Redesigning a minibinder against a DUF2442 domain-containing protein from Kaistia

Target sequence: MPQTAVTPDPRAIDVFVTEDMLLVGFADGRELSVPLAWSAKLLAGSEAARANCAILDEGARLSWPDLDEEIEVASLLRTR

Starting binder, an 84-residue minibinder: SRYITWEEVIEAVYEAQRRYGFSDEAVEEVIRLAEEYRREGYSIASFLERLRNGIGEFPKEVRQIFYYILQWMAKHGLEADRSQ

Every structure and binding effect described here is a computational prediction rather than a measurement.

Round 1. Is binding lost with p.Ile55Leu and p.Arg63Trp together? Result: Yes, predicted binding declines sharply. In the starting binder, Ile55 of helix 3 rests against target Gly29, and Arg63 of helix 4 forms a salt bridge with target Asp14. The variant cannot be placed reliably on the target. Tryptophan has no charge to offer Asp14, a plausible cost, but the two changes cannot be separated.

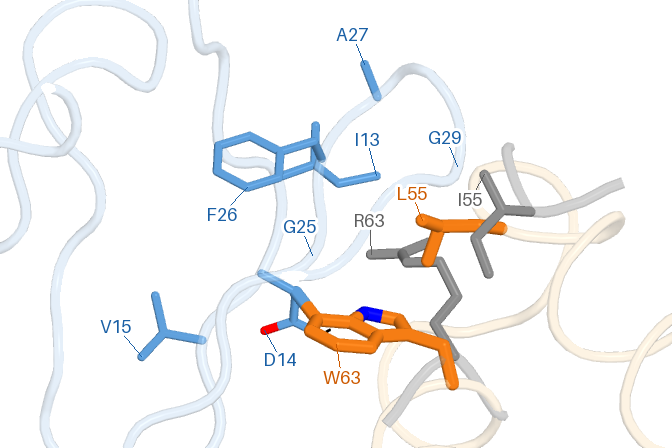
The p.Arg63Trp and p.Ile55Leu changes near target Asp14 and Gly29, with old side chains in gray, new ones in orange and target residues in blue. These views use one predicted model apiece and draw its polar contacts as dashes; some don't hold up in repeat predictions, and the text doesn't count them.

Round 2. True or false: a variant with p.Arg19Tyr and p.Tyr68Arg would outperform the starting binder? Result: False, it is predicted to underperform badly. Binder Arg19, in helix 1, pairs with target Glu19, while Tyr68, in helix 4, lies against target Phe16. Replacing them removes both a charge partner and an aromatic partner, and no dependable binding arrangement emerges. Either loss could be responsible.

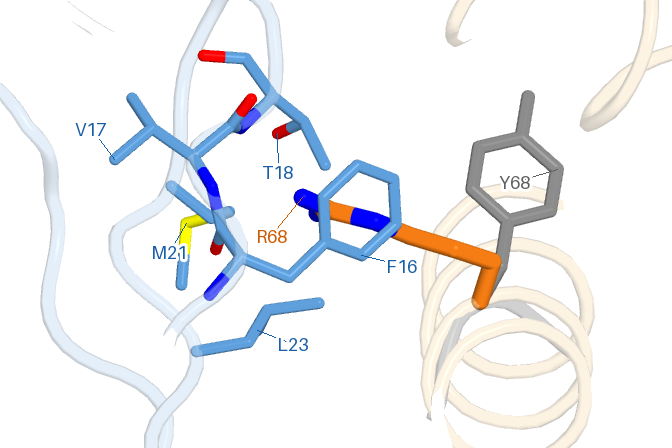
The p.Tyr68Arg change near target Phe16 and Thr18, with the variant laid onto the earlier design's pose.

Round 3. Might you tell me whether p.Ile55Arg makes this a weaker binder? Result: Not weaker; stronger, in fact, according to the prediction. Isoleucine lay against target Gly29, whereas arginine only grazes target Ile13 and Phe26. Binder Arg52 trades its hydrogen bond to the Gly29 backbone for a salt bridge with target Glu31, and binder Phe66 settles against that same glutamate. The benefit may therefore be indirect. This variant becomes the best design so far.

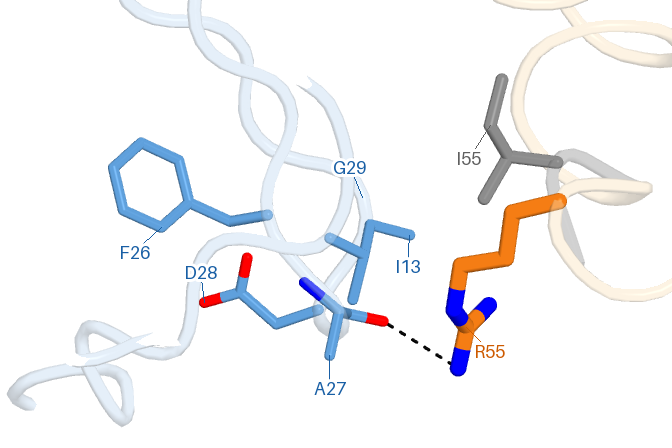
The p.Ile55Arg change near target Ile13, Phe26 and Gly29.

Round 4. Which better describes the p.Phe66Tyr variant: a stronger binder than the best design so far, or a weaker one? Result: A weaker one, as modelled. Tyrosine keeps this helix 4 position against target Glu31 and adds a hydrogen bond to it. Both groups may have to shed water to make that bond, so an extra contact need not bring a net gain. Phe66 stays.

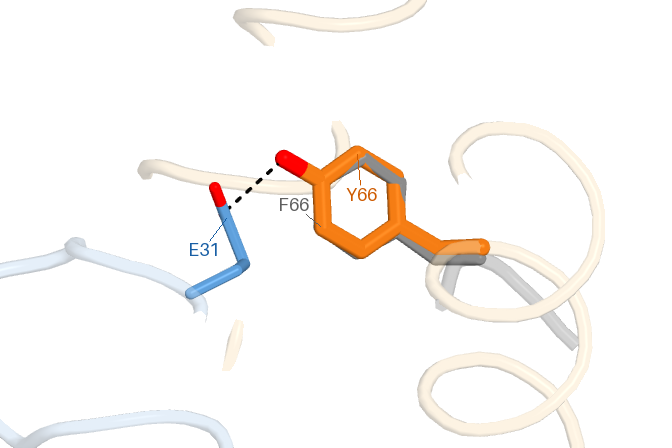
The p.Phe66Tyr change beside target Glu31.

Round 5. What happens to binding when the binder carries p.Arg55Asp? Result: Binding is expected to deteriorate greatly. Arginine lightly touched target Ile13 and Phe26; with aspartate, the complex has no reliable placement. A negative charge probably suits this face poorly, since the target already presents Asp14 and Glu31 here. Arg55 is kept.

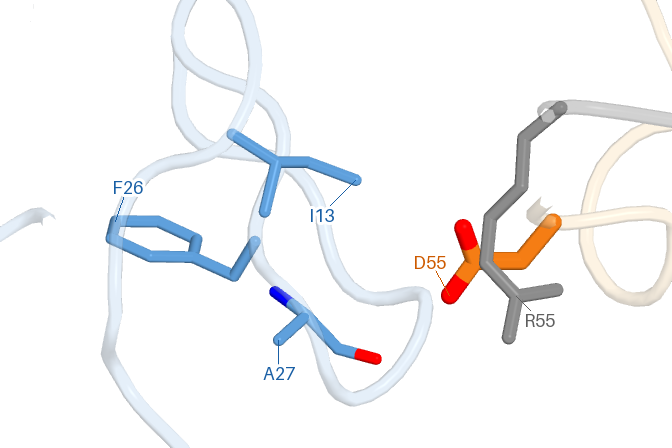
The p.Arg55Asp change near target Ile13, Phe26 and Ala27.

Round 6. Does p.Tyr68His confer improved recognition of the target? Result: No, predicted recognition worsens considerably. Binder Tyr68 presses against target Phe16, and the histidine variant finds no convincing fit. Histidine is aromatic but smaller and more polar, which suggests that Phe16 needs a broad, largely nonpolar ring beside it. Arginine at this position in round 2 fits that reading. Tyr68 remains.

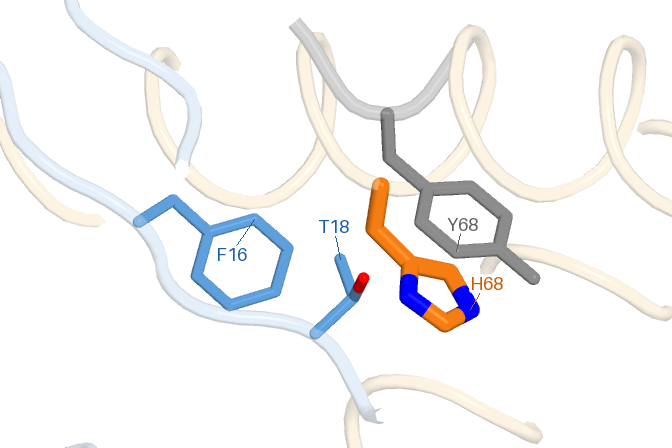
The p.Tyr68His change near target Phe16 and Thr18.

Round 7. Is binding lost with p.Arg52Leu? Result: Yes, computed binding falls steeply. From helix 3, Arg52 lies along target Glu31 and forms a salt bridge with it. Leucine has neither the reach nor the charge for that pairing, which may explain why the variant's position on the target becomes uncertain. Arginine is retained.

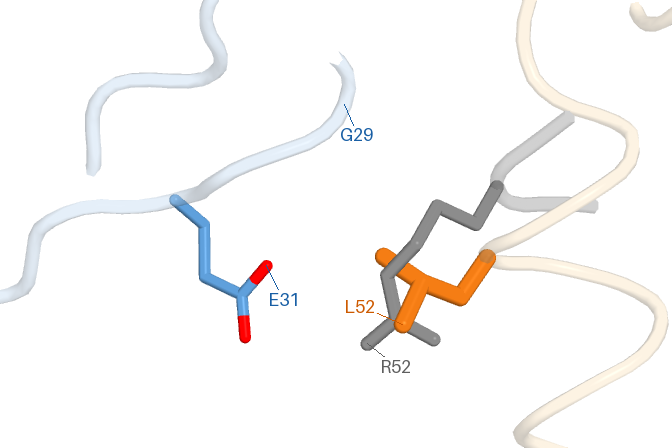
The p.Arg52Leu change near target Gly29 and Glu31.

Round 8. True or false: p.Arg19Tyr alone would outperform the best design so far? Result: False, the two are predicted to roughly tie. The salt bridge to target Glu19, in a loop, gives way to a faint contact with target Glu47, in a helix. That bridge appears dispensable, pointing to p.Tyr68Arg as the likelier problem in round 2, although the binder then still had Ile55. With nothing gained, Arg19 stays.

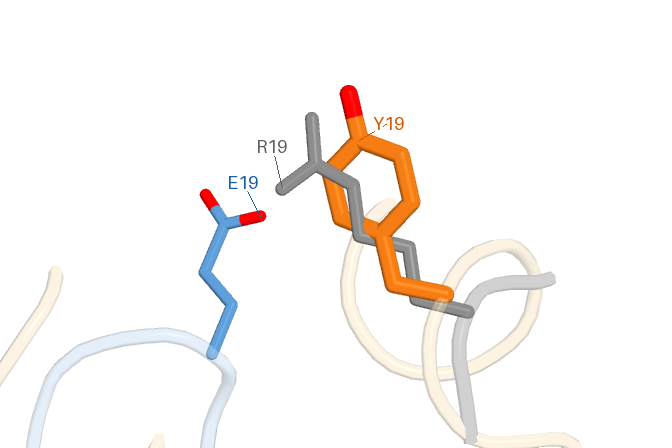
The p.Arg19Tyr change beside target Glu19.

Round 9. Could you tell me whether p.Lys75Tyr makes this a weaker binder? Result: Yes, a weaker binder by prediction. Lys75, in helix 4, forms a salt bridge with Asp20 in a target loop. Tyrosine makes no lasting contact, and binder Gln71 also loses touch with target Met21. The charge pair may help hold this part of the helix in place. Lys75 is kept.

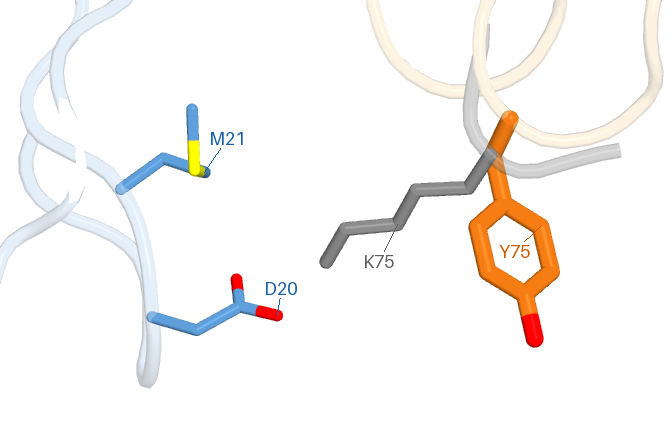
The p.Lys75Tyr change near target Asp20 and Met21.

Round 10. Is the variant with p.Lys60Ile and p.Lys75Val a stronger binder than the best design so far, or a weaker one? Result: A weaker one, the prediction says. In helix 4, Lys60 had no steady partner on the target, and isoleucine merely brushes target Asp14. Valine at 75 gives up the bridge to target Asp20 and replaces it with nothing. That echoes round 9, though the change at 60 may contribute. Neither is adopted.

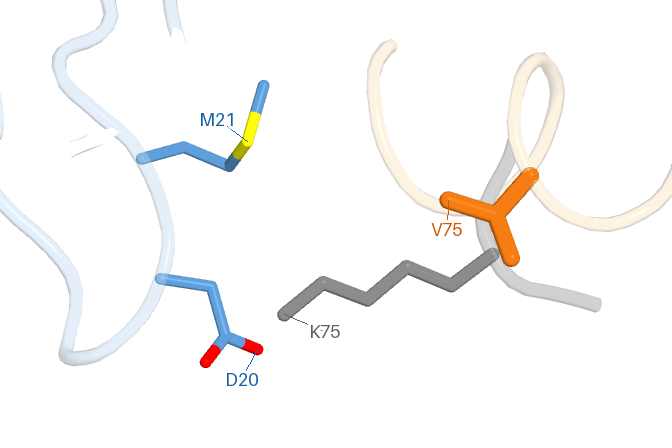
The p.Lys75Val change near target Asp20 and Met21.

Round 11. What happens to binding with p.Phe66Met? Result: Modelled binding deteriorates. The binder's phenylalanine rests against target Glu31, whereas methionine scarcely reaches it. A flexible chain presumably covers the glutamate less well than a flat ring does. Together with round 4, this favors a ring without a hydroxyl, and Phe66 stays.

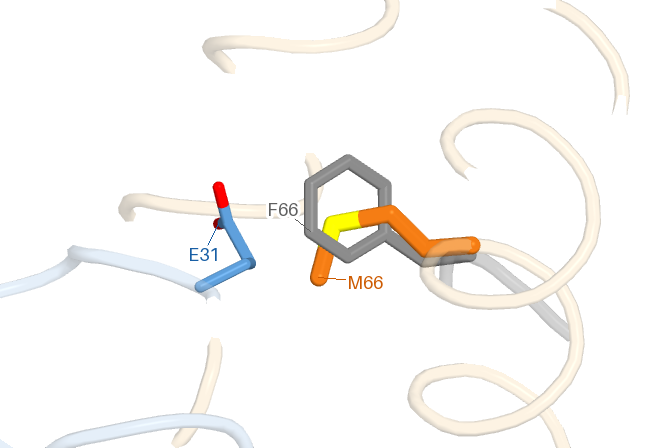
The p.Phe66Met change beside target Glu31.

Round 12. Does p.Gln71Asp confer improved recognition of the target? Result: Yes, predicted recognition improves. In helix 4, glutamine lay against target Met21 and Leu23. Aspartate keeps only the Leu23 contact and sits near the like charge of target Asp20, which would ordinarily be unfavorable. Binder Arg52 regains its hydrogen bond to the target's Gly29 backbone, but the local contacts do not explain the gain. Asp71 joins the best design so far.

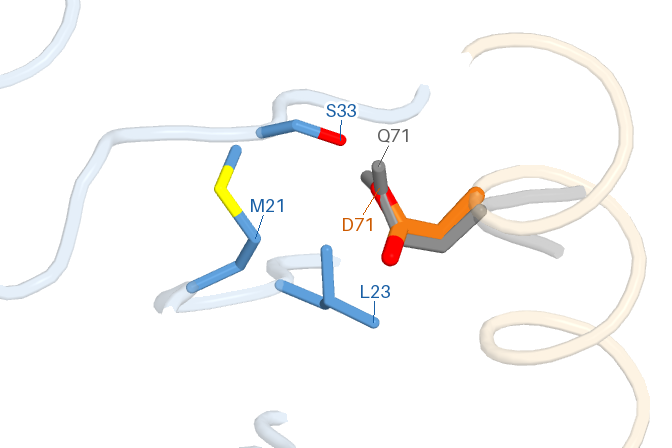
The p.Gln71Asp change near target Met21, Leu23 and Ser33.

Round 13. Is binding lost with p.Leu70Arg? Result: Yes, it is predicted to decline. Leu70, in helix 4, nestles against target Glu31, and arginine exchanges that close fit for a salt bridge. Binder Arg52 already pairs with this glutamate, so further positive charge may be worth less than the nonpolar contact it displaces. Leu70 remains.

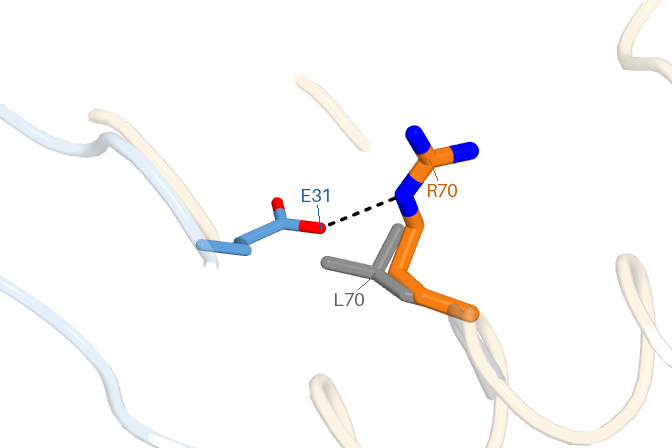
The p.Leu70Arg change beside target Glu31.

Round 14. True or false: p.Asn53Ser with p.Tyr67Leu would outperform the best design so far? Result: True, the pair is expected to bind better. Position 53, in helix 3, makes no steady target contact before or after. In helix 4, Tyr67 hydrogen-bonded to target Asp14 and lay against Asp14, Leu23, Gly25 and Glu31. Leucine drops the hydrogen bond and sits against target Asp14, Leu23 and Val24. A compact nonpolar side chain may fit these strands better, but neither change is tested alone. Both are carried forward.

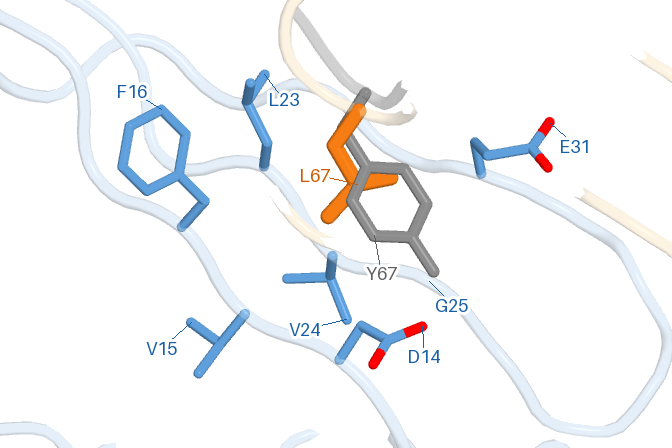
The p.Tyr67Leu change among target Asp14, Leu23, Val24, Gly25 and Glu31.

Round 15. I wonder, does p.Arg63Phe make this a weaker binder? Result: Yes, a much weaker one in the model. Phenylalanine still touches target Asp14 and adds Gly25, but the salt bridge is gone, and binder Leu67 loses contact with Asp14. New hydrogen bonds, from binder Arg55 to the target's Ile13 backbone and from binder Gln64 to Asp14, do not compensate. The positive charge seems important, as round 1 also suggested. Arg63 stays.

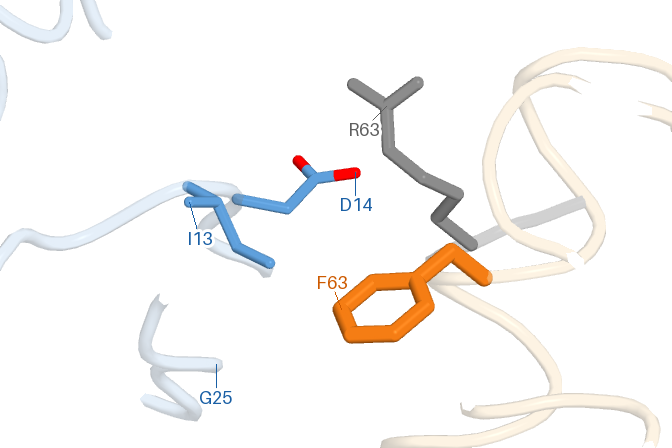
The p.Arg63Phe change near target Ile13, Asp14 and Gly25.

Round 16. Which better describes the variant with p.Tyr20Trp and p.Leu67Met: a stronger binder or a weaker one? Result: A far weaker one, as computed. In helix 1, tryptophan keeps Tyr20's contacts with target Phe16 and Thr18 and reaches Glu47, but loses the hydrogen bond to the target's Glu19 backbone. Methionine at 67 keeps target Asp14 and Leu23 while exchanging Val24 for Val15 and Phe16. The lost bond or the altered fit could be responsible, and neither change is kept.

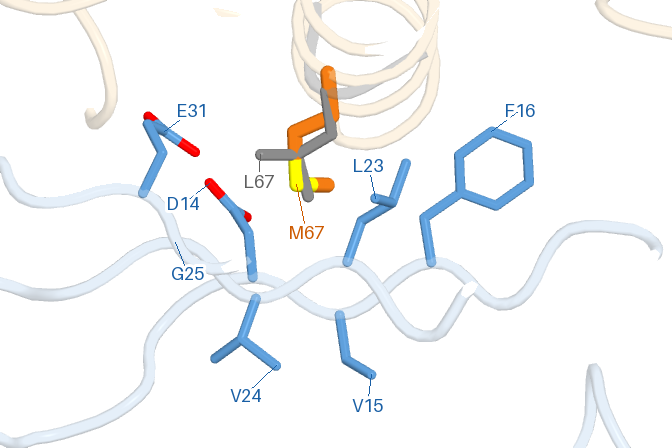
The p.Leu67Met change among target Asp14, Val15, Phe16, Leu23 and Val24.

The best design overall comes from round 14 and carries p.Asn53Ser, p.Ile55Arg, p.Tyr67Leu and p.Gln71Asp. It is predicted to bind far better than the starting binder, with a confidently modelled interface.

Final sequence: SRYITWEEVIEAVYEAQRRYGFSDEAVEEVIRLAEEYRREGYSIASFLERLRSGRGEFPKEVRQIFLYILDWMAKHGLEADRSQ

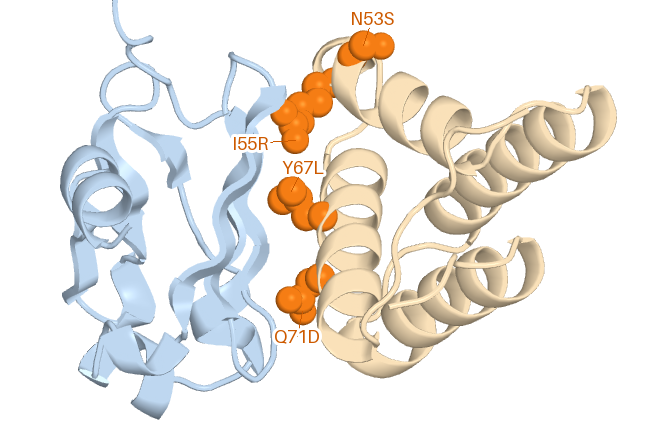
The whole final complex, with the target in pale blue, the binder in pale orange and side chains that differ from the start as orange spheres.

What does this target want from a binder? The predictions favor positive charges facing its acidic residues: binder Arg63 for Asp14, Arg52 for Glu31 and Lys75 for Asp20. In the final model, binder Arg55 also bridges to target Asp14 and Glu31, lies against Ile13 and Gly25, and hydrogen-bonds to the Phe26 backbone. The bridge from binder Arg19 seems optional.

Around target Phe16, the predictions favor keeping the large ring of binder Tyr68. Binder Tyr20, Phe22 and Gln64 complete that patch, with Tyr20 and Gln64 bonding to the target's backbone, though none of these is tested alone. Binder Phe66 and Leu70 are favored as nonpolar cover for target Glu31. Leu67, adopted alongside Ser53, sits against target Leu23 and Val24, and Asp71 is preferred to glutamine for reasons that remain unclear.

The predictions argue against negative charge at binder position 55, uncharged replacements at 52, 63 or 75, a smaller or charged residue at 68, and methionine at 66. They also discourage adding polar partners for target Glu31 at 66 or 70, where both a new hydrogen bond and a new salt bridge come with weaker predicted binding.